The target is a bacterial dinitrogenase iron-molybdenum cofactor biosynthesis domain-containing protein.

Target sequence: MKIFIAGKGKSLNEMVDDRFARCGYFVTYDTEKRDIVSFEENPYKEGTGGVGVKVANYIINNGFEAAIGPEPGPNSANILKEAGIKVYVFHGHIQDAVESFLKENEK

Starting minibinder sequence: SDDDFADLSDEDLELALPLMARIMAKNAAADESHLSAEERARRARERREFQEMYNRALEERERQRREQQQ

Predicted complex (target, then binder):
Amino acid sequence: MKIFIAGKGKSLNEMVDDRFARCGYFVTYDTEKRDIVSFEENPYKEGTGGVGVKVANYIINNGFEAAIGPEPGPNSANILKEAGIKVYVFHGHIQDAVESFLKENEK
Amino acid sequence: SDDDFADLSDEDLELALPLMARIMAKNAAADESHLSAEERARRARERREFQEMYNRALEERERQRREQQQ
């Protein structure tokens, strides 16, 4: 399955960003490959409005099952939740966010 | 701010409204026969709350269109 991570930069040593919708990079982790499969610069991070709904739309339309980042805005959080996307709030390095997520979902 | 419907342009609401409608349609069609009565009730409440959010977004778009037509 695919996991979205709101990343500050394009390496595992970079932090999960402090902003969900204006994160620096869209990071894709594949749990079957056990690897990050892409880092994409967030095309919406400097947008004037609607950034939260645009990022939520991206997450939903690209087949993610979960999203890791800071707390999203309340409308984005409700959209993601209703779409069945689990949101995990994490502060720290992207590598640690992946490890924490995998540990939580090991059953 | 980044997430508030009142700060969204008409163009941004044109993205948000179809997205929310698709989610509502998918959830209305979902097979819940395997769920407990308690779980079904919780999901129905969540769908109702999401519908209210959708209705507020619709109202905001109508308000903005009225202002643009002056």

Every structure and binding outcome described here was computed, and none was measured.

## Mutant 1: F5S, A16M, F50R

In the starting binder, the first reference, loop residue F5 lay against target N75, A16 on helix 1 touched target V53, and F50 on helix 2 covered target N78, I79 and E82. The three swaps were strongly disfavored by the calculation. The mutant could not be placed reliably on the target, perhaps because polar side chains had replaced two aromatic rings at once.

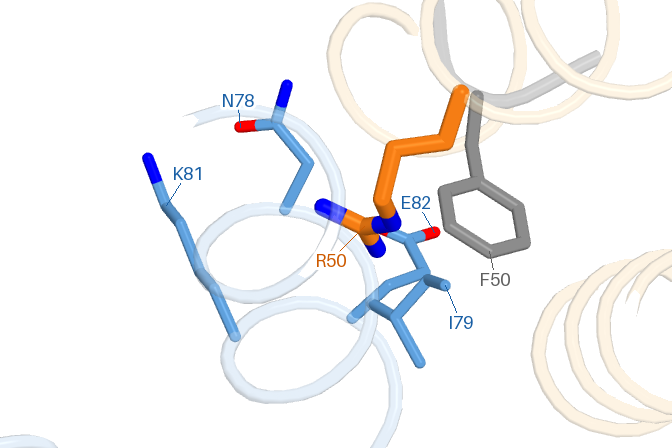
F50R overlaid on the reference pose by target N78, I79, K81 and E82, with the old side chain gray, the new one orange and the target blue. Only one of the repeated predictions is pictured each time, with dashes for its possible hydrogen bonds; the text goes by what most predictions agree on, which may be fewer bonds.

## Mutant 2: F5T, L15D, E46K

Besides F5, these swaps involved binder L15, which rested on target K54 and N57, and E46, which formed a salt bridge with target K81 while sitting near the like-charged E82. The mutant scored far below the reference, with no dependable binding mode. Losing nonpolar surface at positions 5 and 15 may have hurt, and a lysine at 46 could repel target K81.

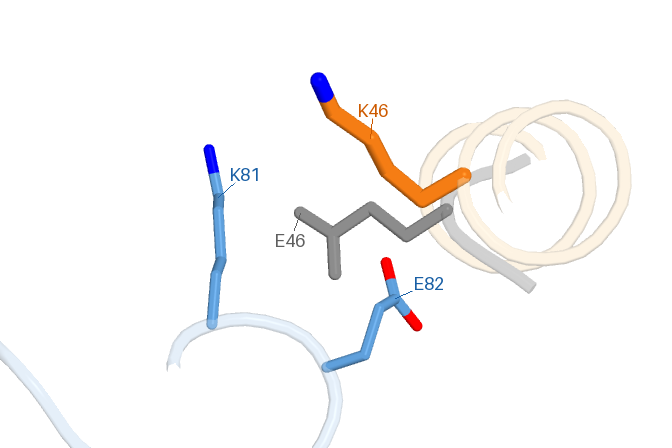
E46K beside target K81 and E82.

## Mutant 3: D3E, A16L, Q64R

Binder D3 nestled against target G73, N75 and S76, hydrogen bonding to the last two. A16 touched target V53, and Q64 had no lasting partner. Predicted binding was essentially unchanged, so the reference stayed.

E3 and R64 made no persistent contact, and the binder also lost the links from D2 to target R22 and from F5 to target N75. L16, however, reached target I79 as well as V53. That extra hydrophobic contact may have offset the loosened loop, or the loop may contribute less than its hydrogen bonds suggest.

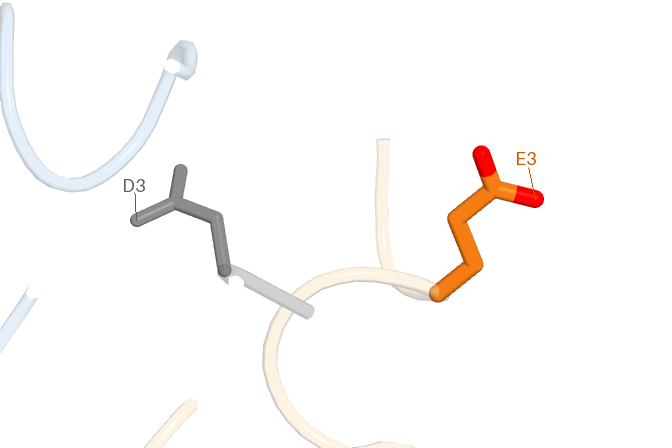
D3E, with the old binder overlaid on the new pose and no target residue near enough to draw.

## Mutant 4: D4L, N27K, F50D

Binder D4 only grazed target N75, N27 hydrogen bonded to the side chain and backbone of target E82, and F50 lay over target I79 and its neighbors. The combination was predicted to destabilize the complex severely, and no trustworthy arrangement emerged. An aspartate at 50 seems a poor match for a surface made partly of hydrophobic I79 and acidic E82.

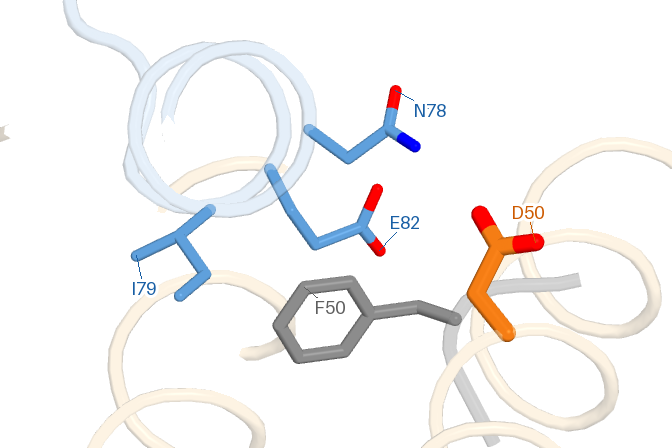
F50D overlaid on the reference pose near target N78, I79 and E82.

## Mutant 5: D3Q, A16G, F50Y

These swaps altered the binder's D3 hydrogen bonds to target N75 and S76, its A16 contact with target V53, and the F50 ring over target I79. Much weaker binding was predicted, and the docking was uncertain. Glycine would remove the methyl facing V53 and could loosen helix 1, while tyrosine would add a hydroxyl that might be hard to accommodate.

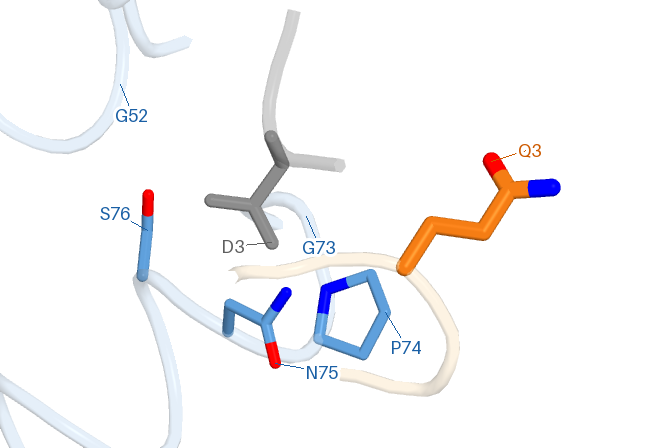
D3Q overlaid on the reference pose near target G73, N75 and S76.

## Mutant 6: D4L, D12S, F50H

Binder D12, on helix 1, sat against target G50 and paired with K54. It changed along with the peripheral D4 and with F50, the partner of target I79. The calculation heavily disfavored this mutant and left its position unresolved. Serine cannot form the salt bridge, and histidine is smaller and more polar than phenylalanine, so either could have contributed.

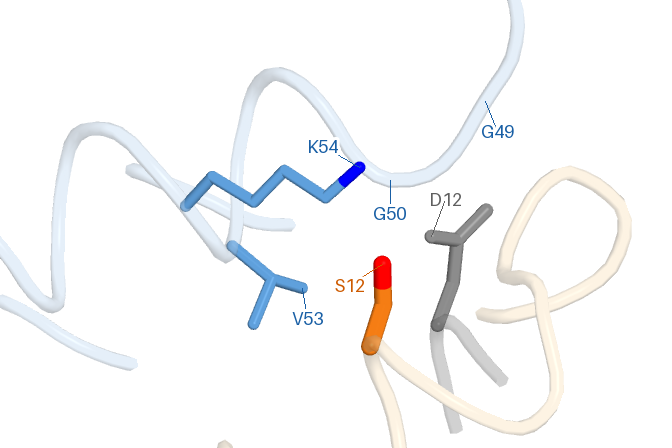
D12S near target G49, G50, V53 and K54.

## Mutant 7: D4Q, L8I, F50S

In the binder's opening loop, D4 brushed target N75 and L8 leaned on target G50, while F50 met target N78, I79 and E82 from helix 2. This set scored far below the reference and gave no credible complex. Serine would leave most of the ring's space empty, a likelier liability than the milder loop swaps, though it was not tested alone.

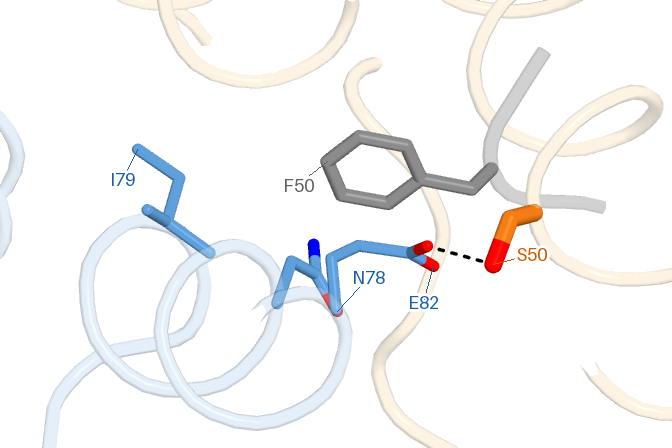
F50S facing target N78, I79 and E82.

## Mutant 8: F5W, N27P, E52A

Binder F5 touched target N75, N27 hydrogen bonded to target E82, and E52 had no regular contact. The mutant was predicted to bind far more weakly, without a well-defined orientation. Proline is a plausible cause, since it lacks asparagine's side-chain amide and tends to disrupt a helix.

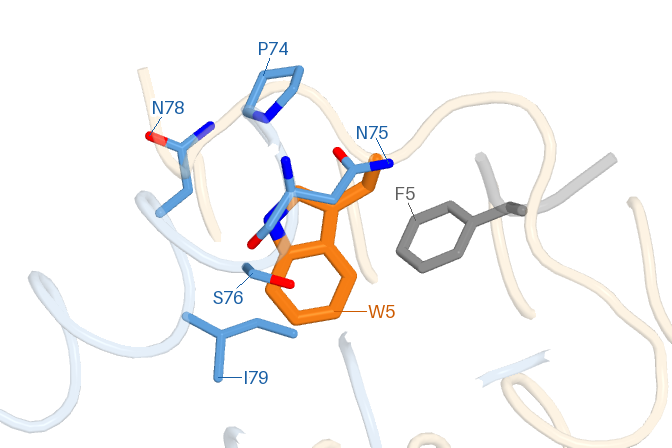
F5W overlaid on the reference pose near target P74, N75, S76, N78 and I79.

## Mutant 9: F5W, E46S, Q68R

The F5 swap, opposite target N75, recurred with different partners: binder E46, which lay by target K81 and E82, and Q68, which made no consistent contact. The calculation favored this mutant, and it became the reference, carrying all three swaps forward.

W5 kept the contact with target N75, S46 hydrogen bonded to target E82, and R68 stayed out of the interface. The neutral hydroxyl may have helped by replacing a repulsion with a hydrogen bond, even at the price of the K81 salt bridge. The larger ring could also have contributed, and its presence here suggests that mutant 8 suffered from its other swaps.

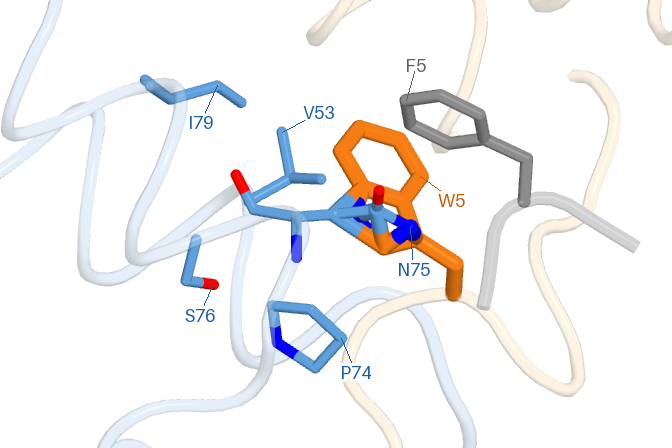
F5W near target V53, P74, N75, S76 and I79.

## Mutant 10: D4N, L15Y, S46R

In the new reference, binder D4 skimmed target P74 and N75, L15 lay on target V53 and K54, and S46 bonded to target E82. Changing them was predicted to destabilize the complex greatly.

Y15 gained a hydrogen bond to target N57 but left V53, and binder D12 lost its snug fit against target G50. N4 remained marginal, and R46 only brushed target K81 and E82, without a salt bridge. The new hydrogen bond apparently did not repay the losses.

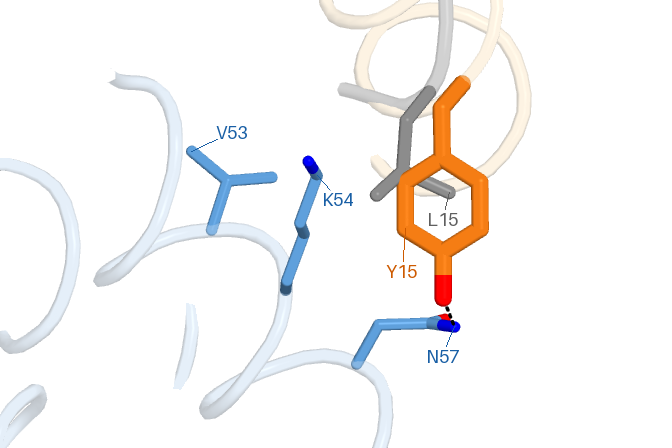
L15Y beside target V53, K54 and N57.

## Mutant 11: W5S, D12Y, I23N

Binder W5 rested on target N75, D12 hydrogen bonded to the backbone of target G50 and paired with K54, and I23 lay against target E82 and A83. The mutant scored far below the reference and found no convincing fit. With two hydrophobic side chains and a salt bridge removed together, the damage may have been spread across the interface.

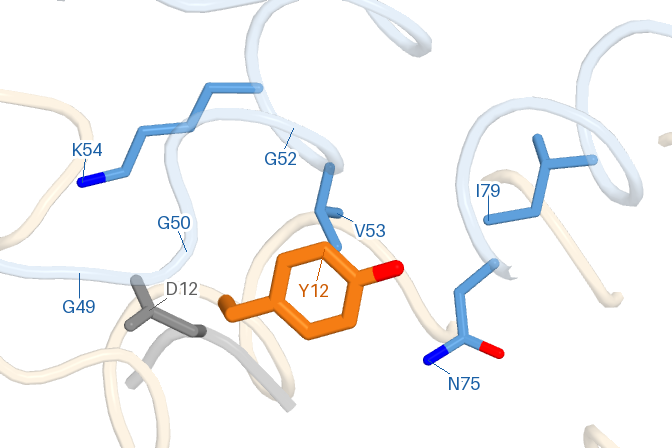
D12Y overlaid on the reference pose near target G49, G50, V53 and K54.

## Mutant 12: D4L, D12E, M53K

Binder M53, on helix 2, spanned target N75, N78 and I79. It changed together with D4, near target P74, and D12, the partner of target G50 and K54. The calculation disfavored the result by a wide margin.

The binder shifted. L4 met target P74, and E12 held on to target G50 but not K54. K53 scarcely reached target N78, and binder M20 and F50 both came off target I79. Putting a charge beside that hydrophobic residue probably cost more than the loop gained.

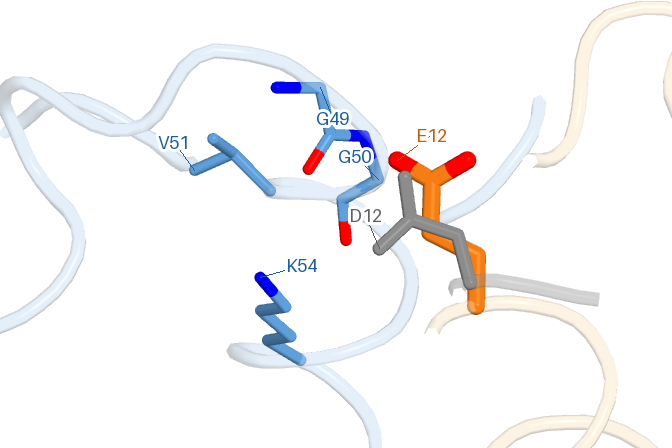
D12E near target G49, G50, V51 and K54.

## Mutant 13: S1E, A16E, S46G

Binder S1 had no stable partner, A16 faced target V53, and S46 hydrogen bonded to target E82. Predicted binding was much weaker.

E1 grazed target P74, E16 kept V53 and hydrogen bonded to target N57, and binder D2 gained backbone bonds to target G50, V51 and G52. However, binder L15 left target V53 and K54, D12 eased off target G50, and G46 lost the bond to target E82. The glutamate at 16 may have nudged helix 1 from its seat.

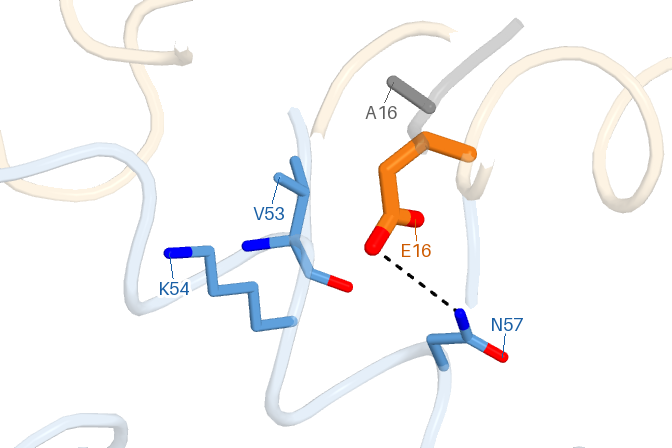
A16E beside target V53, K54 and N57.

## Mutant 14: S1W, D4H, M53T

At the binder's tip, S1 was unengaged and D4 lightly touched target P74 and N75, while M53 stretched across target N75, N78 and I79. The mutant scored below the reference. W1 brushed target R22 and H4 settled against P74, but T53 only grazed target N78, and binder M20 again lost target I79. Threonine is probably too short to stand in for methionine.

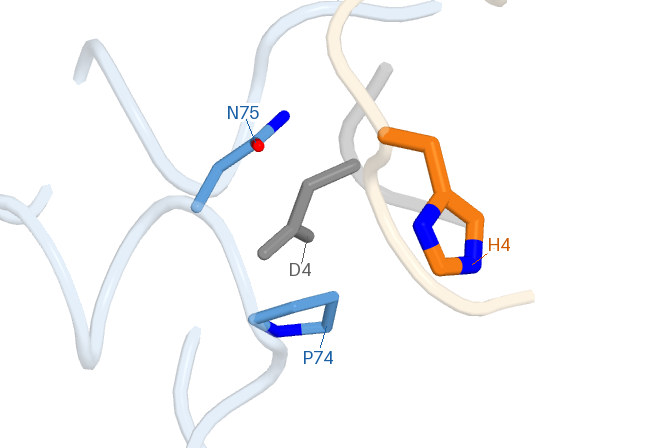
D4H near target P74 and N75, with the old binder overlaid on the new pose.

## Mutant 15: A16D, S46D, F50L

Binder A16 touched target V53, S46 bonded to target E82, and F50 now covered target I79 and E82. The swaps were predicted to be strongly destabilizing, and the binder's placement became unreliable. One aspartate would face a valine and the other a like charge, so the loss cannot be pinned on the leucine.

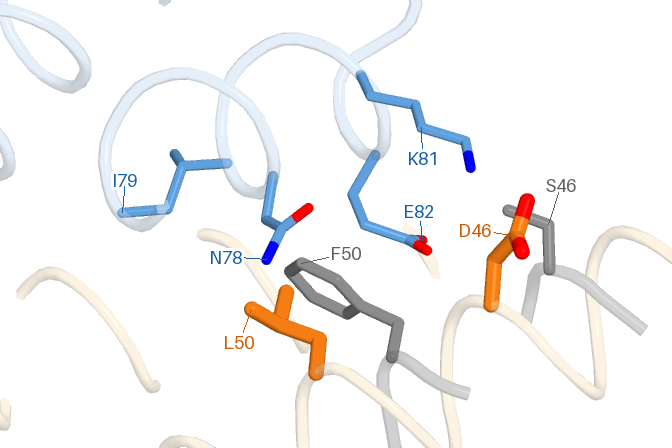
F50L and S46D near target N78, I79, K81 and E82.

## Mutant 16: D4S, L15W, M53H

Binder D4 bordered target P74 and N75, L15 sat on target V53 and K54, and M53 reached target I79 and nearby asparagines. This mutant was predicted to bind far more weakly.

S4 stayed marginal, W15 spread over target V53, K54 and N57, and H53 merely skimmed target N75 and N78. Binder D12, A16 and M20 lost their close contacts with target G50, V53 and I79, respectively. The bulky indole may have propped helix 1 away as helix 2 lost its hold.

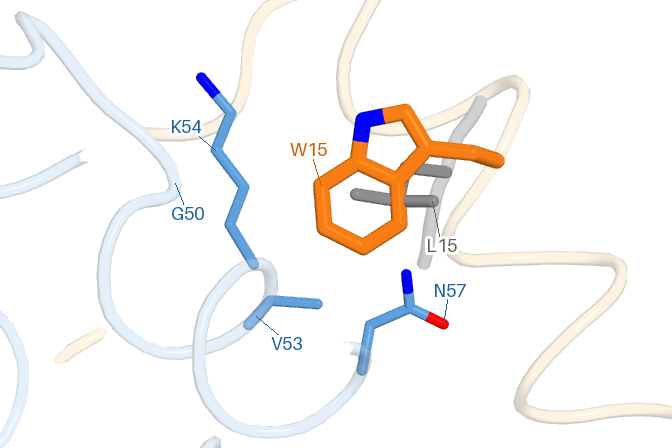
L15W near target G50, V53, K54 and N57.

## Mutant 17: D12L, A16V, M53L

Binder D12 engaged target G50 and K54, A16 met target V53, and M53 lay along target N75, N78 and I79. The calculation disfavored these swaps. V16 preserved the V53 contact, but L12 only grazed target G50, L53 made no lasting contact, and binder M20 slipped off target I79. Hydrophobicity alone seemed unable to replace the aspartate's charge or the methionine's reach.

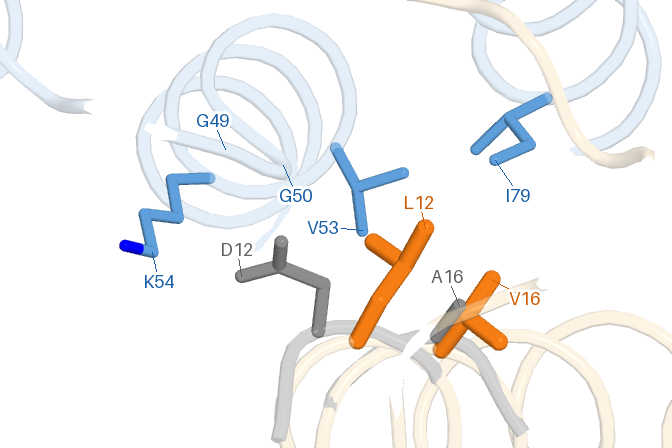
D12L and A16V near target G49, G50, V53, K54 and I79.

## Mutant 18: P18D, R22Q, E59R

Binder P18, within helix 1, and E59, on helix 2, had no regular target partners, and the binder's own R22 only brushed target N57 and N61. The mutant was predicted to bind more tightly and became the reference.

D18 and R59 stayed outside the interface, and Q22 just grazed target N61, so their own contacts do not explain the gain. Binder L19, however, newly reached target A56 and I79. Removing the proline may have let helix 1 seat better, although no mutant isolated that swap.

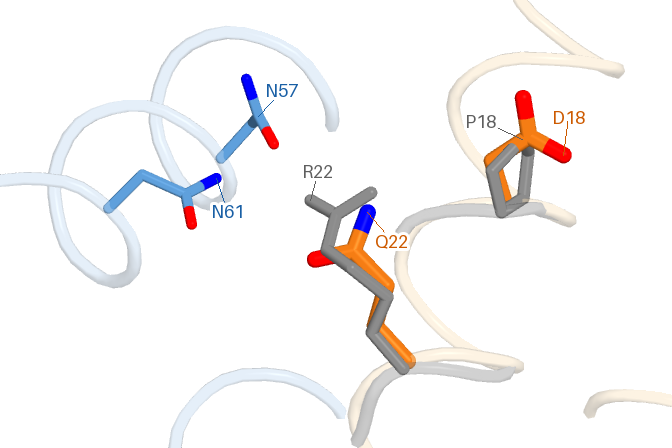
R22Q and P18D near target N57 and N61.

## What this target wants from a binder

The best design was mutant 18, carrying F5W, P18D, R22Q, E46S, E59R and Q68R. It scored far above the starting binder, with a confidently modelled interface.

Final sequence: SDDDWADLSDEDLELALDLMAQIMAKNAAADESHLSAEERARRARSRREFQEMYNRALRERERQRRERQQ

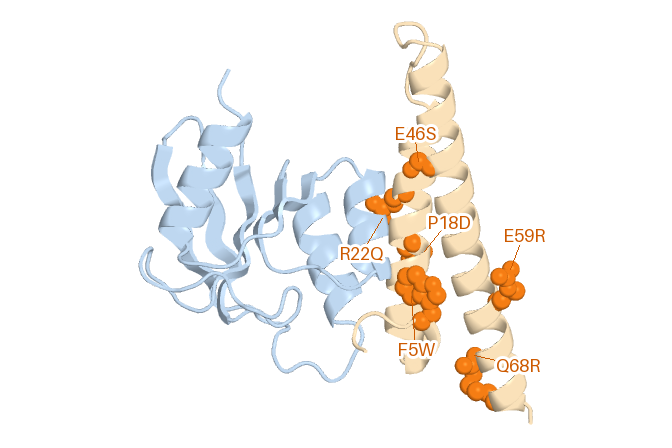
The final complex, with the target pale blue, the binder pale orange and the side chains that differ from the start as orange spheres.

Because swaps always came in groups, preferences at single positions remain inferences. The predictions favor a hydrophobic center against target V53, A56, I60 and I79, supplied by binder L15, A16, L19, M20, F50 and M53, with I23 extending it to target A83. Phenylalanine at 50 and methionine at 53 look worth keeping, since every mutant that replaced either scored lower. Position 15 seems suited to leucine, and 16 to alanine, with leucine also tolerated.

Around that center, the predictions favor binder D12 opposite target K54, neutral hydrogen-bond donors at 27 and 46 for target E82, and an aromatic ring at 5 against target N75. Binder D2 pairs with target R22, and D3 bonds to target N75 and S76, though one mutant lost these links at no net predicted cost.

The calculations argue against charges facing target V53 or I79, an acid beside target E82, bulky rings at binder position 15, and proline within helix 1. Above all, they disfavor gaining peripheral contacts at the expense of the fit around target V53 and I79.